Mutating a minibinder against a dienelactone hydrolase domain

The target was a dienelactone hydrolase domain-containing protein. Its site was made mostly of loops and neighbouring helices, with a mixture of charged, polar and hydrophobic side chains.

Target sequence: MSGDLIVPDAAQGIVLFAHGSGSSRHSPRNRYVAGALNENGLGTLLFDLLTPEEEADRANVFDIPLLAGRLLERTAWVREQPGTKGLPVGYFGASTGAAAALWAAAEPDNPVAAIVSRGGRPDLAGDRLAAVRAPTLLVVGGRDPVVVGLNEEARRRLRADSRITVVPGATHLFEEPGALEAVAGHARDWFSTHFSGPREPM

Starting minibinder, 78 residues: MPSPKMEIEFTFRGETITVVVEDSELTVRTSAGETSNPSDLSPELREEIKRQAFAAAHDNGGDEDLWDLAILADANLQ

This is the structural model for those sequences.
């Protein structure tokens, strides 16, 4: 099982990253967020959802059940590793990866403690949104109105505790000064809060 | 300091189409003029724009910004 796993001493939980299309475990944006989480006592796992060959096919890139299946495999793996066994699991998803995270979290046998979406397409999770139980934070850029609207619509379909947080001045790429730092701070706070909460029913 | 952008040009049913994705906005120029409103475009043209945006991102070897802009184009053309 290949991937970049970092588990700080006494980690509060572990966050698996569902990267966006055309991205990988090497995403600079995801690595930045993961590093910020690591500095605050949260474990992280970055891995590839698709091979480069698979990503050449647009149908695979939008195949949310496929992407979610890959995330579910890595979730099962993490739950068996000596260093991460027993830790709460959370998901951080970007773009199409946010839909994959929501889809995977909707599986009855996959209890996750929290989900964060950055500039995501949660709408692509479709009817599975109503089955998500994990608390979900949707981080969107204030200068990204189409995506804001899609995230507002998805939030109305979520039954779990959910919130939209707008990063002022940020576009879809979160490249503006301070934007990605704000994402990382929001993600840290959300995961830390929900990794400390009551255990979910099994 | 300029924001990354995707700009593509292609022929659709004998007409030159230009698409720009920048600042979280999609703009399409056809023979009828320029629009950012997807309802000004036929369903067939919207699907072709999505396909062309995806191909452009793929042809640039996994540029994360271009892939995110292709997904944004998909969102705009729903």
């Amino acid at each position: 099982m290949s991937g970049d796993l970092i588990v700080p001493d006494a980690a509060q939980g572990i966050v698996l990253f569902a990267h966006g299309s055309g991205s990988s475990r090497h995403s600079p944006r995801n690595r930045y967020v993961a590093g910020a989480l690591n500095e605050n006592g949260l474990g992280t796992l970055l891995f590839d959802l698709l091979t480069p060959e698979e990503e050449a096919d647009r149908a695979n890139v939008f195949d949310i059940p496929l992407l979610a299946g890959r995330l579910l495999e890595r979730t099962a793996w993490v739950r068996e590793q000596p260093g991460t066994k027993g830790l709460p699991v959370g998901y951080f998803g970007a773009s199409t990866g946010a839909a994959a995270a929501l889809w995977a979290a909707a599986e009855p046998d996959n209890p996750v403690a929290a989900i964060v979406s950055r500039g995501g397409r949660p709408d692509l999770a479709g009817d599975r949104l109503a089955a998500v139980r994990a608390p979900t934070l949707l981080v969107v850029g204030g200068r990204d109105p189409v995506v804001v609207g899609l995230n507002e619509e998805a939030r109305r379909r979520l039954r779990a505790d959910s919130r939209i947080t707008v990063v002022p001045g940020a576009t879809h790429l979160f490249e503006e000064p301070g934007a990605l730092e704000a994402v990382a701070g929001h993600a840290r706070d959300w995961f830390s809060t929900h990794f400390s909460g009551p255990r979910e029913p099994m | 300091m300029p924001s990354p952008k995707m700009e593509i040009e292609f022929t659709f049913r004998g007409e030159t189409i230009t698409v720009v994705v920048e600042d979280s906005e999609l703009t399409v120029r056809t023979s009828a003029g320029e629009t950012s409103n997807p309802s000004d475009l036929s369903p067939e043209l919207r699907e072709e724009i999505k396909r062309q945006a995806f191909a452009a991102a793929h042809d640039n070897g996994g540029d994360e910004d271009l892939w995110d802009l292709a997904i944004l184009a998909d969102a705009n053309l729903q």

All structures and mutation effects here were computed, not measured. The binder met the site with its second helix, part of its first helix and several loop residues. Each mutant was built on, and compared with, the parent sequence, meaning the best binder up to that point.

The first mutation, W67Q, replaced a second-helix tryptophan that lay against target S21, G22 and V61. Its predicted effect on binding was positive, and the mutant became the parent sequence. Glutamine left target V61 but kept the other contacts and hydrogen-bonded to the backbone of target G22, which may explain the gain.

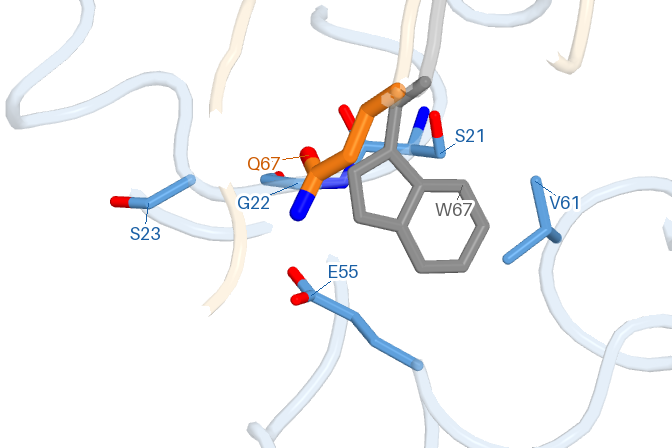
W67Q beside target S21, G22 and V61, with the old side chain gray, the new one orange and target residues blue. Each close-up shows one of several predicted models, with close polar atoms joined by dashes; a bond that most other predictions lack is treated as absent in the text.

F54M+L69F+I71L+A75L changed the first-helix ring covering target A56, D57, R58 and V61, and second-helix residues touching target L173, F62, T96 and R121. Carrying these, the binder was expected to attach far less firmly. It could not be placed reliably. All four positions stayed hydrophobic, so shape probably mattered.

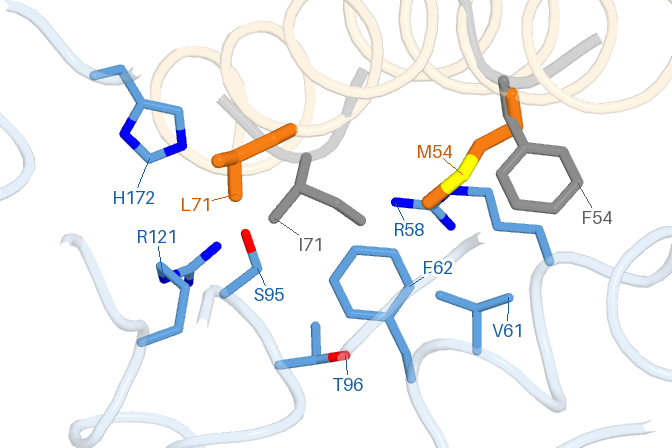
I71L and F54M, overlaid on the parent's pose, near target R58, V61, F62 and T96.

D40L+H58R+Q67W+N76L altered a loop residue with no lasting contact, a first-helix histidine bonded to the backbone of target E55, the new glutamine, and an asparagine against target V146. Scoring suggested far better binding, and all four mutations were carried forward. Binder R58 touched target A56, the restored tryptophan met target S21, G22 and E55, and binder L76 gave target V146 a plausibly better, nonpolar partner. No single mutation could be credited.

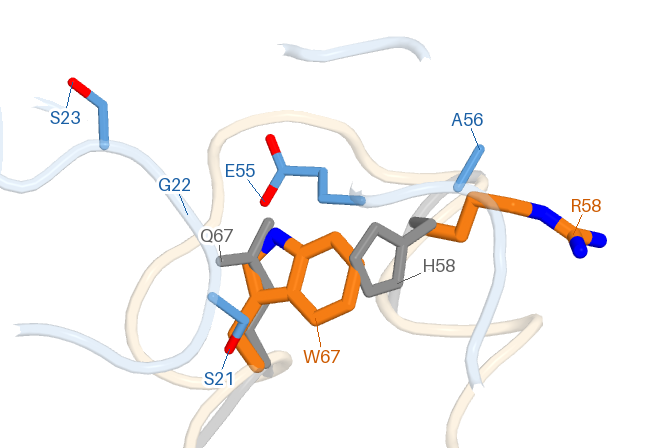
Q67W and H58R near target S21, G22, E55 and A56.

S24N+F54I+W67Y+L76Y replaced a loop serine hydrogen-bonded to target D144 and the backbones of target R143 and H172, plus residues resting on target V61, G22 and V146. The predicted effect was strongly negative. Asparagine preserved the serine's bonds, but isoleucine lost target A56 and D57 while gaining F62, and binder Y67 lost target E55. Binder D68 also lost a salt bridge to target R118, so several losses may have added up.

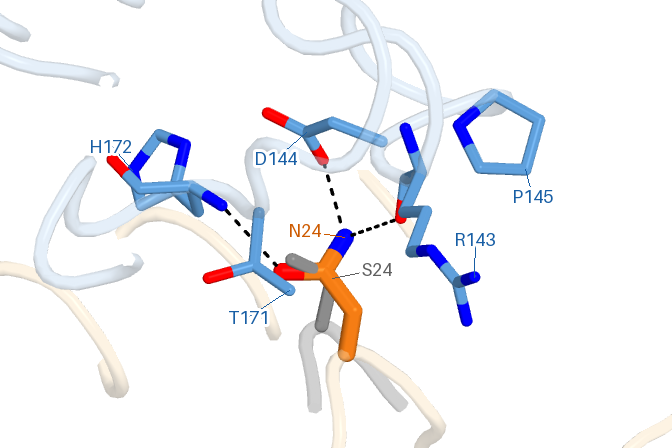
S24N among target R143, D144, T171 and H172.

In F54V+E64H+L72M+L76H, the old glutamate had bonded to target S27 and R29, and the other residues had touched target V61, H172 and V146. This mutant was predicted to hold much less firmly. No dependable pose emerged, though removing the charge facing target R29 was one possible cause.

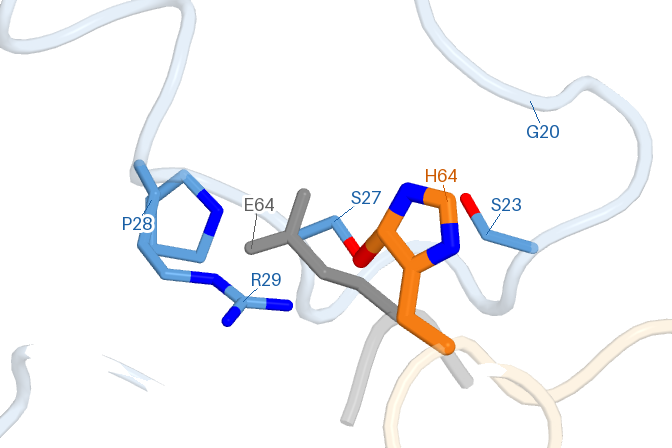
E64H near target S27, P28 and R29.

R58E reversed the charge of the binder arginine resting on target A56. The calculation pointed to much poorer binding. Glutamate only grazed that alanine, and binder W67 lost contact with target E55. Repulsion from the nearby acidic target residues E55 and D57 was a likely reason.

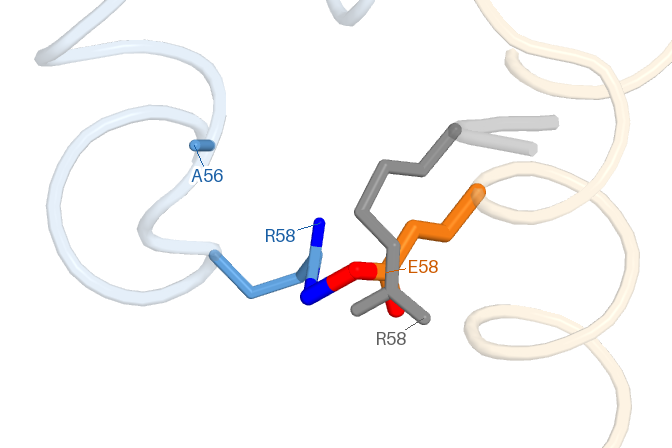
Binder R58E beside target A56 and the target's own R58.

P4F+E64D+W67T+Q78F changed a proline on target L173, the glutamate paired with target R29, the tryptophan over target S21 and G22, and the loosely engaged terminal glutamine. The computed effect on binding was heavily negative. The binder's position was uncertain, so no contacts could explain it.

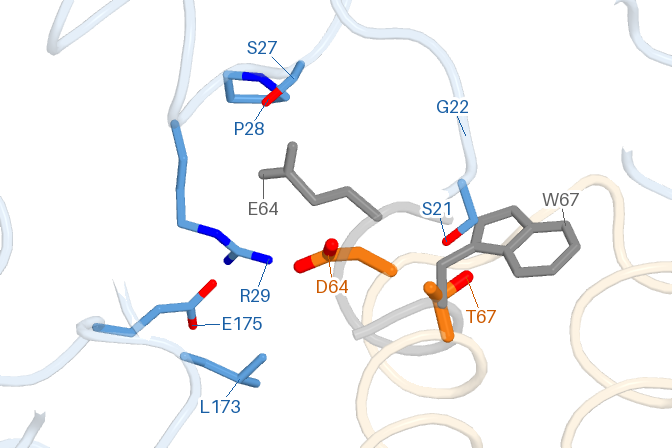
E64D and W67T, overlaid on the parent's pose, near target S21, G22, S27 and R29.

E64R+D65N+D68M+D74N removed second-helix acids that together formed salt bridges with target R29, R118, R58 and R121. With these mutations, attachment was expected to be far weaker. The model found no convincing placement, probably because the helix no longer complemented the site's positive charge.

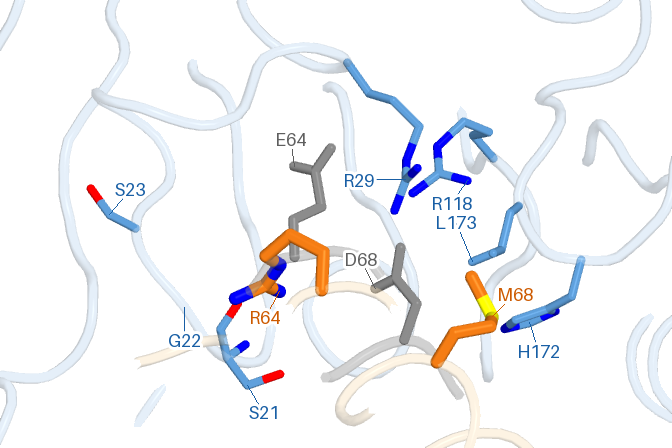
E64R and D68M, overlaid on the parent's pose, near target R29, R118 and L173.

P4K+F54E+W67F+D74L replaced the proline on target L173, the rings against target V61 and G22, and the aspartate bridging target R58 and R121. Scoring suggested roughly unchanged binding, and the parent sequence stayed. Binder F67 reached target H19, G20 and V61, binder E54 and L74 met target F62, and the backbone of binder K4 bonded to target E175. Such contacts may have offset the salt bridges lost at binder positions 64 and 74.

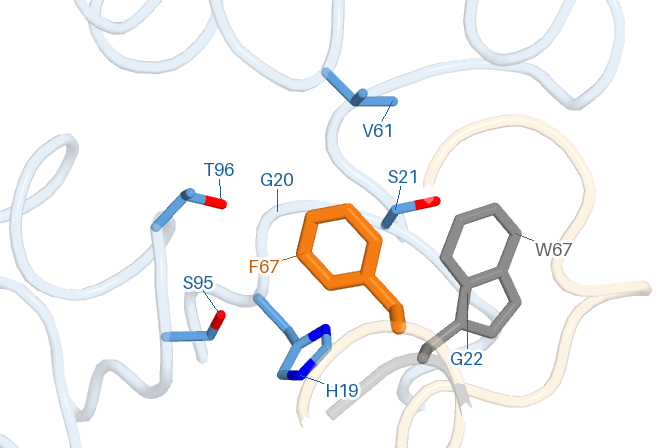
W67F among target H19, G20, S21 and V61.

M6L+S31A+R51D+A56V changed strand, loop and first-helix residues, none in consistent contact with the target. The predicted effect was positive, and this mutant became the parent sequence. Binder D51 and E47 now formed salt bridges with target R58, which let go of binder D74. Swapping a positive charge for a negative one near that arginine plausibly helped, although R51D was not tested alone.

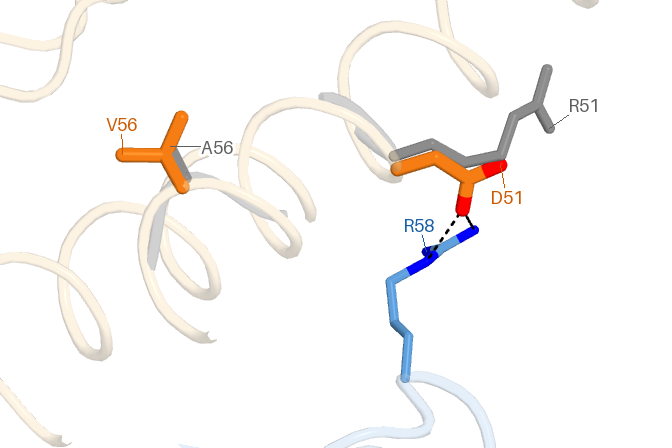
R51D and A56V with target R58.

D51R+F54E+G62S+D74L altered the new partner of target R58, the ring on target V61, a loop glycine without a regular partner, and the aspartate paired with target R121. Carrying them, the binder was modelled as attaching far less firmly. Binder positions 47, 51 and 74 lost their salt bridges, and binder E54 touched only target F62. F54E+D74L had been tolerated earlier, so its cost may have depended on the surrounding sequence.

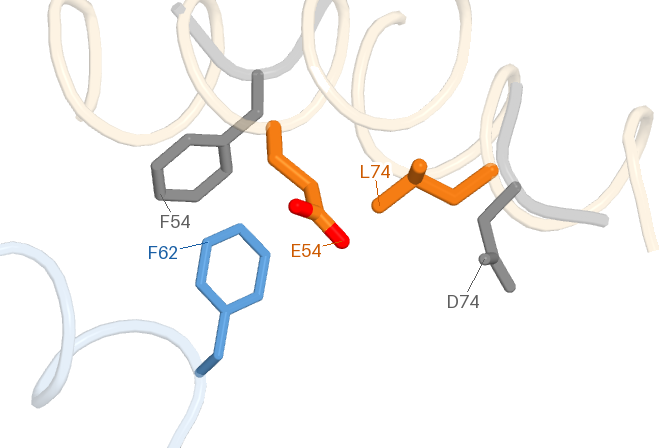
F54E and D74L near target F62, with the old binder overlaid on the new pose.

D74L was then made alone, replacing the aspartate that touched target F62 and paired with target R121. The prediction was much poorer binding. Leucine still met the ring but could not form the salt bridge, which suggested that this parent sequence relied on the charge.

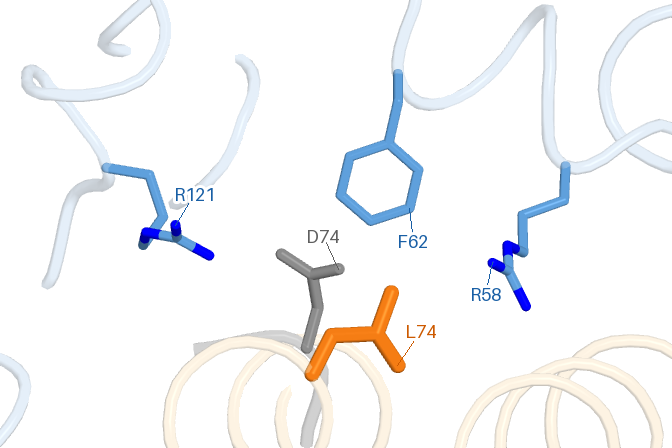
D74L near target R58, F62 and R121.

R13Q changed a binder loop residue with no persistent target contact. Its computed effect was about neutral, and it was not kept. Glutamine made no lasting contact either, as suited a position outside the interface.

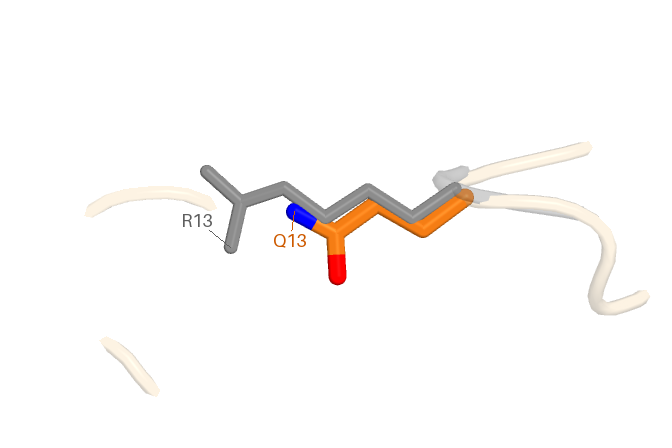
R13Q, with no target residue close enough to be drawn.

E47V+D68N+L69F+A75V replaced the acids paired with target R58, R29 and R118, and residues lying against target L173 and R121. This binder was expected to grip far less firmly. Its placement was unreliable, leaving lost charge and crowding by larger side chains as possible explanations.

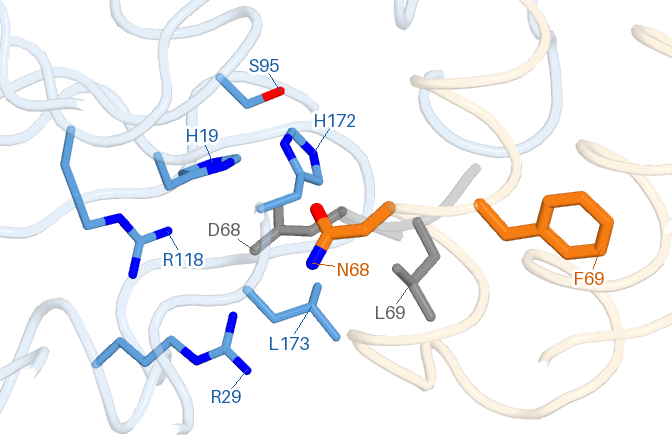
D68N and L69F near target R29, R118 and L173.

E47D+F54S+E64D+D68L changed the ring over target A56, D57, R58 and V61, and acids facing target R58, R29 and R118. Scoring indicated much weaker binding. Binder D64 still paired with target R29, but binder D47 disengaged, S54 kept only target R58, and binder L68 lost the bridge to target R118. Reduced packing and charge pairing probably both contributed.

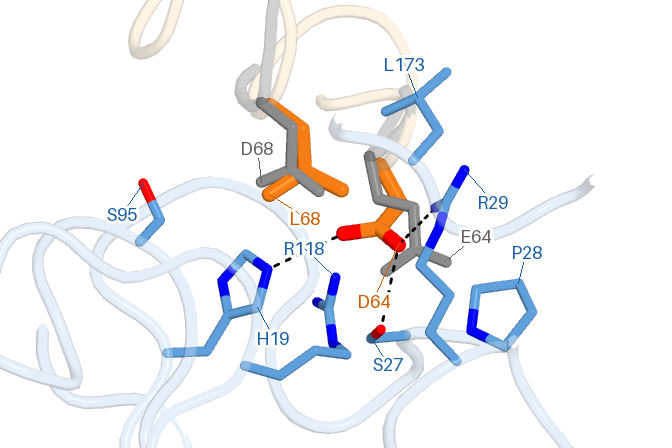
E64D and D68L near target S27, R29, R118 and L173.

S3R+S24Y+G62K+L72V replaced a serine brushing target E175, the serine bonded to target R143, D144 and H172, the unengaged loop glycine, and a leucine on target H172. The predicted effect was sharply negative. No trustworthy pose showed why, though tyrosine may have been too large for the serine's place.

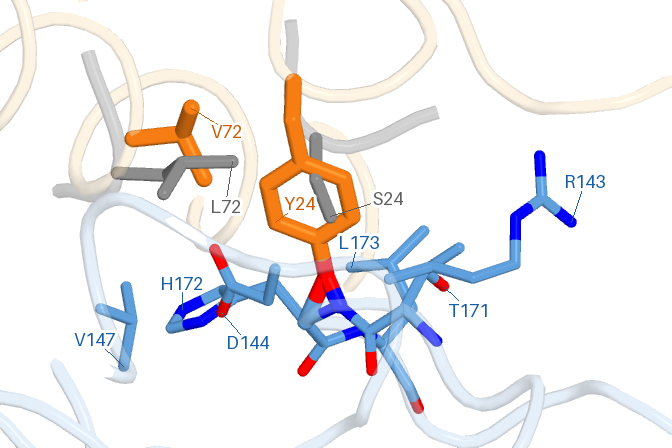
S24Y and L72V near target R143, D144 and H172.

The best design overall was the parent sequence established by M6L+S31A+R51D+A56V. It also carried D40L+H58R+N76L, had its original W67 back, and was predicted to bind far better than the start.

Final sequence: MPSPKLEIEFTFRGETITVVVEDSELTVRTAAGETSNPSLLSPELREEIKDQAFAVARDNGGDEDLWDLAILADALLQ

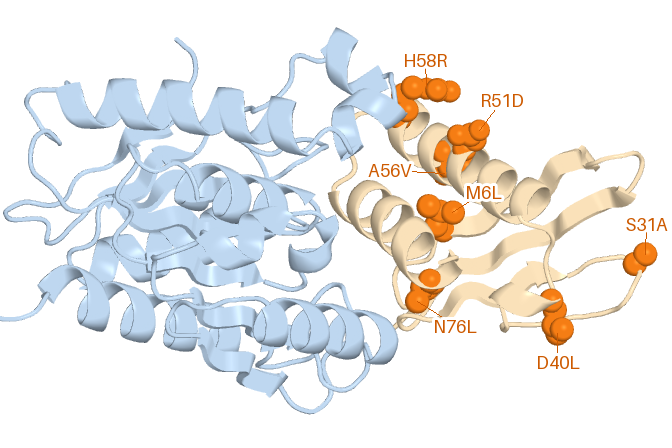
The final complex, with the target pale blue, the binder pale orange and side chains that differ from the start as orange spheres.

The predictions favored a binder that met the target's arginines with acids: binder E64, D65 and D68 around target R29, with D68 also reaching target R118; binder D74 at target R121; and binder E47 and D51 at target R58. Of these, only D74 was tested alone. Binder position 58, near an acidic stretch of the target, instead favored arginine over glutamate.

The favored packing placed binder F54 over target A56 and V61, binder L69, I71, L72 and A75 along the site, and binder L76 on target V146, while the small binder S24 supplied hydrogen bonds. Position 67 accepted glutamine, tryptophan or phenylalanine in different backgrounds. The changes to avoid were an acid at binder position 58, uncompensated loss of the second helix's acids and, on evidence from combined mutations only, broad reshaping of the hydrophobic face.